The target is bacteriophage lambda head decoration protein D, from Pseudovibrio.

Target sequence: MSEKMRARDWSFLLSEASGNRSRESITMASGNSVVLAGTVIGEVTATEKFKPSPATGSDGSQVAKAILGQTVDTSGGDVDAVIVRRDAEVKKDLIVFDDSVNDDTKRAAKFEQLAASGVIVR

Starting binder: EVKKIVRKFYNESQLYGLDEDEVAERAKQELRRMPPSEREEFKELLYEKFGLEGQYDAEYIYEKLQEV

In silico complex, binder last:
Amino acid sequence: MSEKMRARDWSFLLSEASGNRSRESITMASGNSVVLAGTVIGEVTATEKFKPSPATGSDGSQVAKAILGQTVDTSGGDVDAVIVRRDAEVKKDLIVFDDSVNDDTKRAAKFEQLAASGVIVR
Amino acid sequence: EVKKIVRKFYNESQLYGLDEDEVAERAKQELRRMPPSEREEFKELLYEKFGLEGQYDAEYIYEKLQEV
């Protein structure tokens, strides 16, 4: 029963570019536990792997770049996944933030960062 | 293992926007290549990942896989 209460993969997606051009295959970095579909993610510059985008940091992932399309479990190692990387509109109510993004100011910053990738939160 | 195969298959299906018929045909190819002992697990995991977690008509795909 509890598994059926979370959003299905891709349910946050309102629109995307034709030919699935908004989607991209990436690696989610190990050690980030279960990352839910709809999570705002950023890229670790040195490794080019993605993780939940924290409110602050210096490894690059603190800049939100994309939204995870599917729930993944990173506890067993790096996991390949598909994301929304560009040119898309997403449902504000269905996106998920890292625990550190815990107020409206921090969330607004993530929205601005995502807009720079062409990912518009509605 | 079979989970990894199903995850890779799901990722490709999502990335390329495969429909249920395309998924079913590719899933049949995967079934034919795997040991018989793993085939039921593949079908079960595919149903769960594509239909329960994803947005595919997993019952339709499962029915098509019985042709193998």
């Amino acid at each position: 029963m509890s598994e059926k209460m979370r959003a299905r993969d891709w349910s946050f997606l309102l629109s995307e570019a034709s030919g699935n051009r908004s989607r991209e295959s990436i690696t989610m970095a190990s050690g980030n536990s279960v990352v839910l579909a709809g999570t705002v993610i950023g890229e670790v510059t040195a490794t080019e792997k993605f993780k939940p985008s924290p409110a602050t940091g210096s490894d690059g992932s603190q800049v939100a770049k994309a939204i995870l399309g599917q729930t993944v479990d990173t506890s067993g190692g790096d996991v390949d996944a598909v994301i929304v990387r560009r040119d898309a509109e997403v449902k504000k109510d269905l996106i998920v933030f890292d625990d550190s993004v815990n107020d409206d100011t921090k969330r607004a910053a993530k929205f601005e960062q995502l807009a720079a990738s062409g990912v518009i939160v509605r | 293992e079979v989970k990894k195969i199903v995850r890779k298959f799901y990722n490709e299906s999502q990335l390329y926007g495969l429909d249920e018929d395309e998924v079913a045909e590719r899933a049949k190819q995967e079934l034919r290549r795997m040991p018989p002992s793993e085939r039921e697990e593949f079908k079960e995991l595919l149903y769960e990942k594509f239909g329960l977690e994803g947005q595919y008509d997993a019952e339709y795909i499962y029915e098509k896989l019985q042709e193998v």

All structures and effects on binding here are computed estimates, not measurements.

## Design 1: Gln14Met and Gln55His

Problem: Should we expect the starting binder to keep, gain or lose binding with Gln14Met in helix 1 and Gln55His in a loop?

Solution: It is predicted to keep it. Met14 trades a hydrogen bond to target Trp10 for broader packing that takes in target Gln70 and Val82. His55 gives up a bond to the target's Asp9 backbone and rests against Trp10. Gains and losses may cancel, and the starting binder remains the working design.

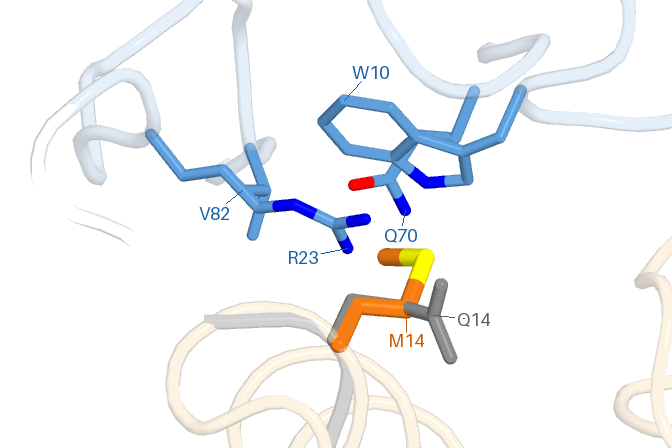
Gln14Met, old side chain gray and new orange, with target Trp10, Arg23, Gln70 and Val82 in blue. Only one of the repeated predictions is pictured each time, with dashes for its possible hydrogen bonds; the text follows the consensus of the predictions, so the two can differ.

## Design 2: Glu53Asn

Problem: Which way does predicted affinity move with Glu53Asn in helix 3?

Solution: It stays about level. Asn53 removes a negative charge beside target Asp9, and the backbone hydrogen bond to that residue shifts to binder Leu52. However, binder Gly54 and Gln55 lose their bonds to the target, perhaps offsetting the relief. The mutation is not kept.

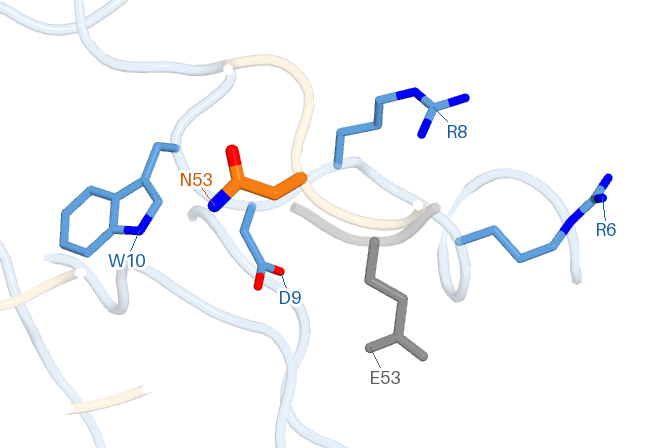
Glu53Asn with target Arg6, Arg8, Asp9 and Trp10.

## Design 3: Asn11Met and Gln55Leu

Problem: Do Asn11Met in helix 1 and Gln55Leu undermine the working design?

Solution: No, they are predicted to build on it. Asn11 hydrogen-bonds to target Gln70 and the Asp80 backbone, whereas Met11 lies along the target strand from Asp80 to Val82. Leu55 drops the bond to target Asp9 and only grazes Trp10. The strand may suit a flexible nonpolar side chain, though this pairing cannot assign credit. Both mutations carry forward.

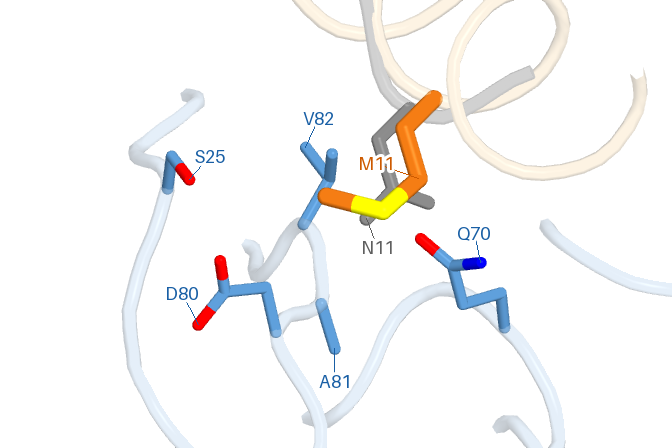
Asn11Met with target Gln70, Asp80, Ala81 and Val82.

## Design 4: Gly17Asn

Problem: Is Gly17Asn, in the loop after helix 1, expected to keep, gain or lose binding?

Solution: A gain is expected. Gly17 merely brushes target Asn20. Asn17 hydrogen-bonds to the target's Glu16, Arg23 and Gly19 backbone, and leans on Arg23. An amide both donates and accepts hydrogen bonds, which probably suits this mixed polar patch. Asn17 joins the working design.

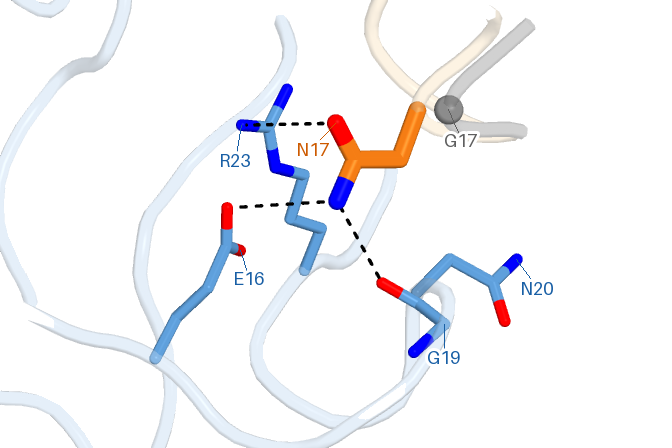
Gly17Asn with target Glu16, Gly19, Asn20 and Arg23.

## Design 5: Arg7Phe and Tyr10Ile

Problem: Where does modelled affinity go with Arg7Phe and Tyr10Ile in helix 1?

Solution: Sharply downward. Binder Arg7 hydrogen-bonds to the target's Asp80 backbone, and binder Tyr10 to target Asp9. Neither nonpolar replacement can do this, but the binder cannot be placed reliably, so the new contacts are unknown. Both are discarded.

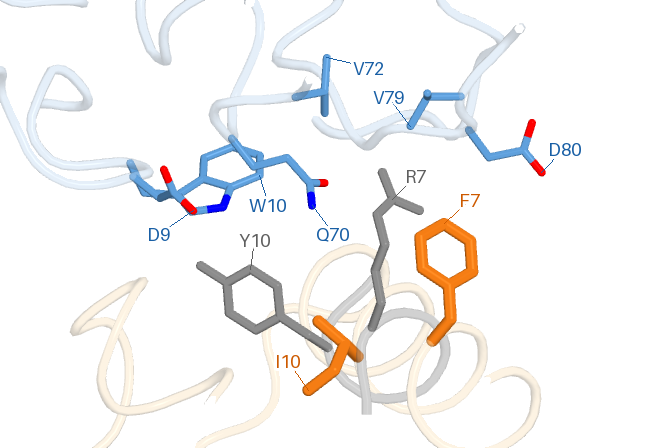
Arg7Phe and Tyr10Ile with target Asp9, Gln70, Val79 and Asp80.

## Design 6: Glu53Asn again

Problem: Does Glu53Asn undermine the present working design?

Solution: Yes, predicted binding falls steeply. Glu53 now has a salt bridge with target Arg6, which neutral Asn53 cannot preserve. The backbone bond to target Asp9 also goes. In design 2 there is no bridge to lose, which may explain why the same mutation is tolerated there. Glu53 stays.

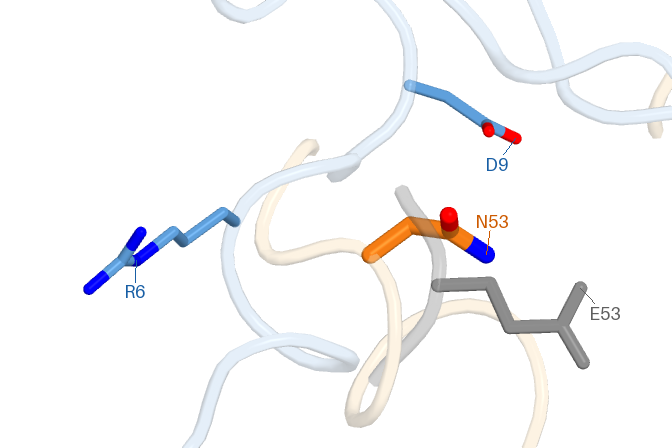
Glu53Asn with target Arg6 and Asp9.

## Design 7: Met11Asn

Problem: Would the reversion Met11Asn keep, gain or lose binding?

Solution: It is predicted to lose binding. Asn11 recovers its bonds to target Gln70 and Asp80, but binder Gln14 and Arg7 lose theirs to those same residues. Asparagine may therefore compete with its neighbours for partners. This single change supports Met11, which remains.

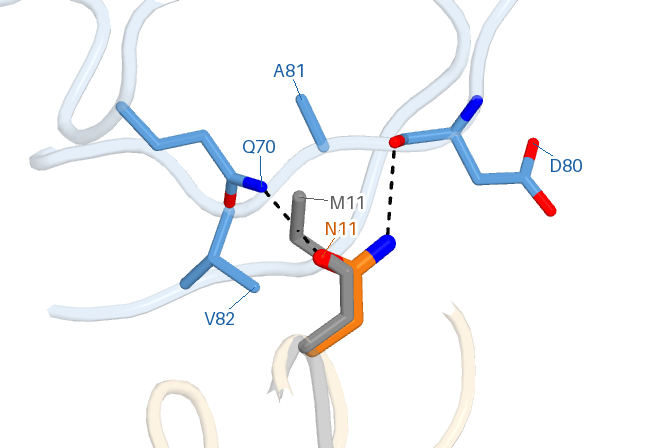
Met11Asn with target Gln70, Asp80, Ala81 and Val82.

## Design 8: Leu18Tyr

Problem: Which direction does computed affinity take with the loop mutation Leu18Tyr?

Solution: It hardly moves. Neither side chain makes lasting contact with the target, so the added ring presumably has nothing to engage. Leu18 is retained.

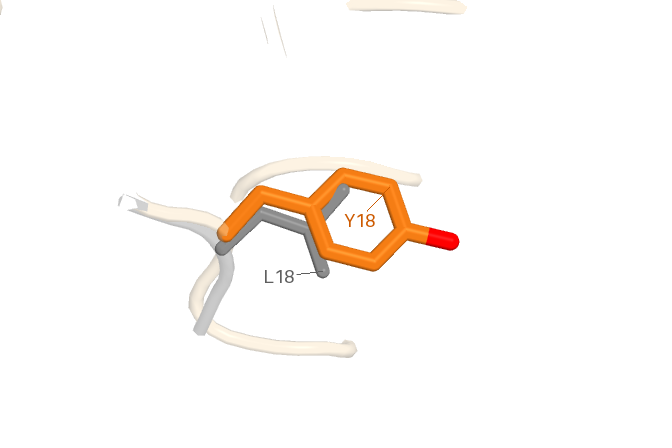
Leu18Tyr, with no target residue close enough to draw.

## Design 9: Leu15Met

Problem: Does Leu15Met in helix 1 undercut the working design?

Solution: No, it is predicted to keep pace. Both residues pack against target Glu24, Ser25 and Val82 and bond to Asn20 through their backbone. Met15 adds packing on target Asn20 and Arg23 without evident benefit, suggesting leucine already covers what matters. Leu15 stays.

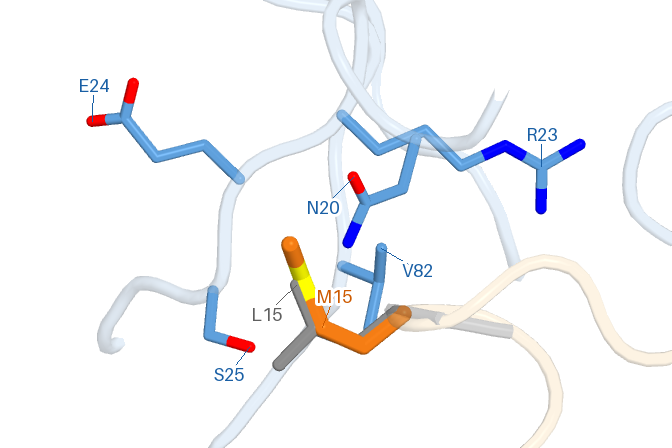
Leu15Met with target Asn20, Arg23, Glu24, Ser25 and Val82.

## Design 10: Met11Trp and Glu53His

Problem: Is binding kept, gained or lost with Met11Trp and Glu53His?

Solution: A large loss is predicted. Trp11 leaves target Gln70 to cover Ser25 and the strand from Asp80 to Val82, while binder Arg7 and Gln14 lose hydrogen bonds. His53 bonds to target Asp9 but lacks the Arg6 salt bridge. Added bulk, lost charge or both may be responsible, and neither mutation is kept.

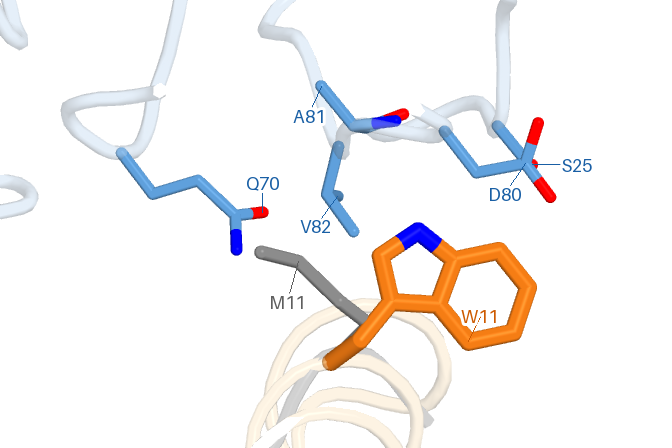
Met11Trp with target Ser25, Gln70, Asp80 and Val82.

## Design 11: Tyr16His and Leu55Glu

Problem: How does predicted affinity respond to Tyr16His in helix 1 together with Leu55Glu?

Solution: It drops greatly, with no trustworthy placement of the binder. In the working design, Tyr16 only skims target Asn20, while Leu55 now nestles against target Arg8 and Trp10. Replacing that nonpolar contact with a charge is a plausible but unproven cause. Both are set aside.

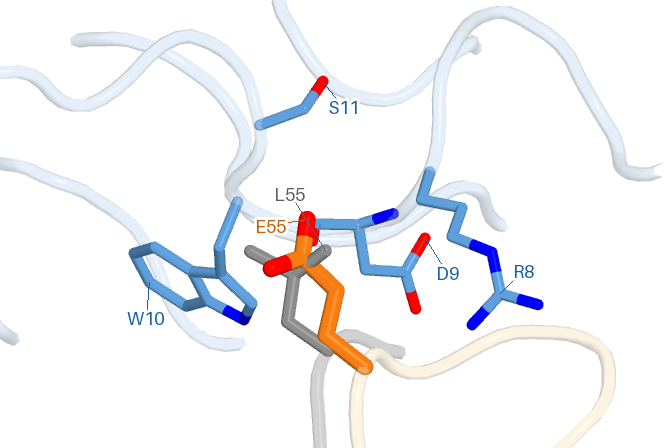
Leu55Glu with target Arg8, Asp9, Trp10 and Ser11.

## Design 12: Glu53Ser and Leu55Tyr

Problem: Do Glu53Ser and Leu55Tyr undermine what the working design does well?

Solution: Yes, severely, according to the prediction. Ser53 keeps the backbone bond to target Asp9 but forfeits the Arg6 bridge. Tyr55 stays on target Trp10, leaves Arg8 and bonds to Arg23, while binder Asn17 loses its bonds to target Glu16 and Gly19. The new bond apparently cannot repay these losses, and the pair is dropped.

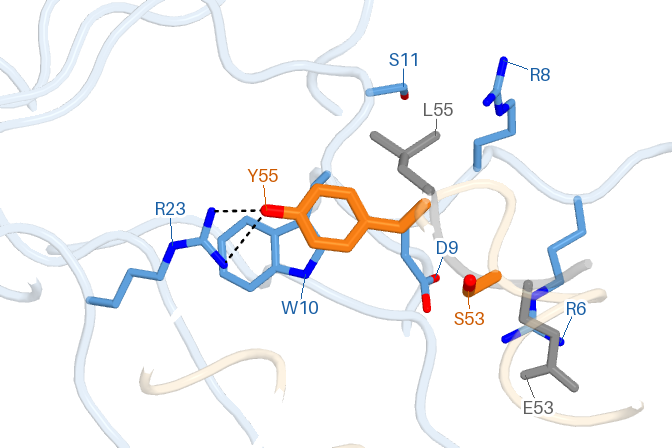
Glu53Ser and Leu55Tyr with target Arg6, Asp9, Trp10 and Arg23.

## Design 13: Gly51Glu and Leu55Ala

Problem: Should Gly51Glu in helix 3, paired with Leu55Ala, keep, gain or lose binding?

Solution: A heavy loss is expected. Glu51 lacks glycine's backbone bond to target Arg8, and Ala55 seems too short to reach target Arg8 and Trp10. Binder Asn17 also loses its bond to target Arg23. Either mutation could be responsible, and neither carries forward.

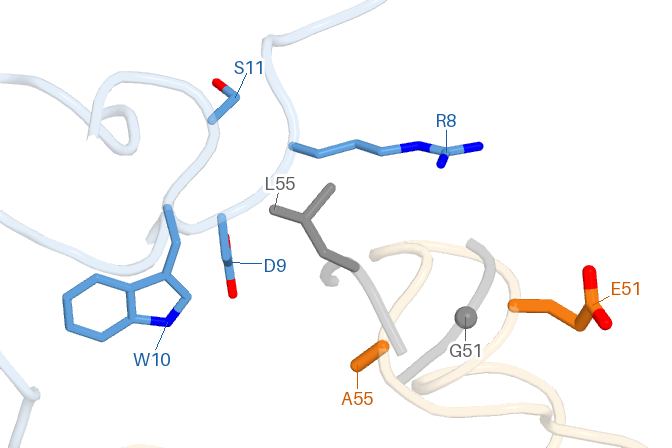
Gly51Glu and Leu55Ala with target Arg8, Asp9 and Trp10.

## Design 14: Tyr10Met and Met11Glu

Problem: Which way do Tyr10Met and Met11Glu move computed affinity?

Solution: Far downward. Met10 lacks tyrosine's hydroxyl for bonding to target Asp9, and Glu11 replaces methionine's packing on target Gln70 with a charge that target Asp80 might repel. This is conjecture, because the modelled complex is too uncertain to read. Both are discarded.

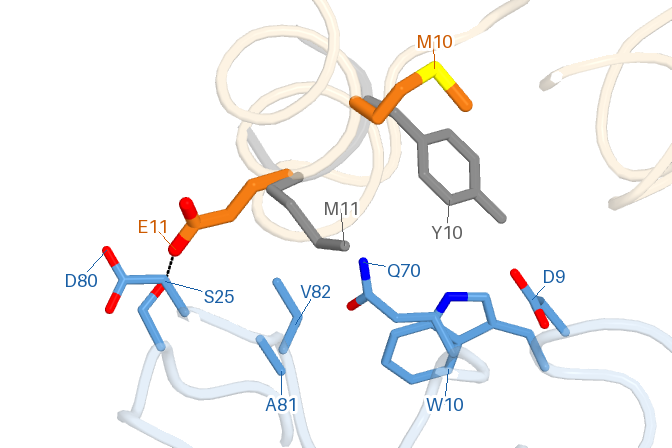
Tyr10Met and Met11Glu with target Asp9, Gln70, Asp80 and Val82.

## Design 15: Ile5Glu and Leu52Trp

Problem: Do Ile5Glu in helix 1 and Leu52Trp in helix 3 weaken the working design?

Solution: No, they improve its predicted binding. Leu52 scarcely meets target Arg8, whereas Trp52 bonds to it through the backbone and lies against target Arg6. Binder Met11 also shifts from target Gln70 to Asp80 and Ala81. Aromatic rings pair well with arginine, and neither Ile5 nor Glu5 holds a target contact, so Trp52 is the likelier contributor, though it is untested alone. Both are kept.

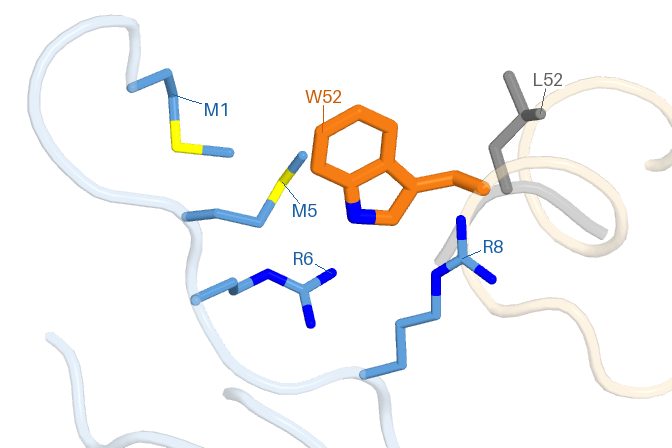
Leu52Trp with target Met5, Arg6 and Arg8.

## Design 16: Glu53Asp

Problem: Is the Glu53Asp variant expected to keep, gain or lose binding?

Solution: It is expected to lose a great deal. Asp53 retains the contacts with target Asp9, including the nearby like charge, but loses the salt bridge with target Arg6. One carbon shorter, it probably bears the repulsion without reaching the compensating partner. Glu53 stays.

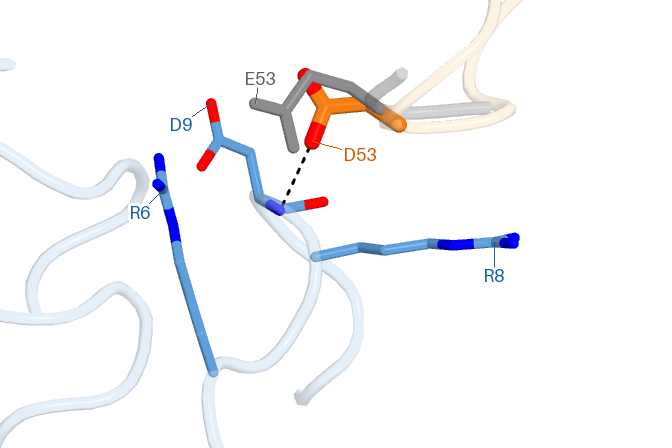
Glu53Asp with target Arg6, Arg8 and Asp9.

## What the target wants

The best overall is design 15, which carries Ile5Glu, Asn11Met, Gly17Asn, Leu52Trp and Gln55Leu and is predicted to bind far better than the start, with a confidently modelled interface.

Final binder: EVKKEVRKFYMESQLYNLDEDEVAERAKQELRRMPPSEREEFKELLYEKFGWEGLYDAEYIYEKLQEV

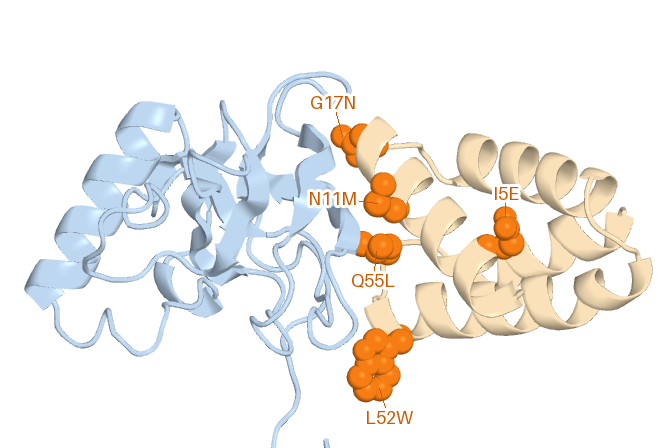
The final complex, target pale blue and binder pale orange, with side chains that differ from the start as orange spheres.

The predictions most clearly favor three binder residues: methionine at 11 along the target's Asp80 to Val82 strand, asparagine at 17 for target Glu16, Gly19 and Arg23, and glutamate at 53, long enough to reach target Arg6. Binder position 15 accepts leucine or methionine, and Gln14 sits against target Trp10.

On the weaker evidence of paired mutations, they favor hydrogen-bond donors at binder positions 7 and 10, an aromatic ring at 52 against target Arg6, and leucine at 55 against target Trp10. They disfavor shortening or neutralizing binder Glu53 once its salt bridge forms, and adding contacts that cost other binder residues their hydrogen bonds.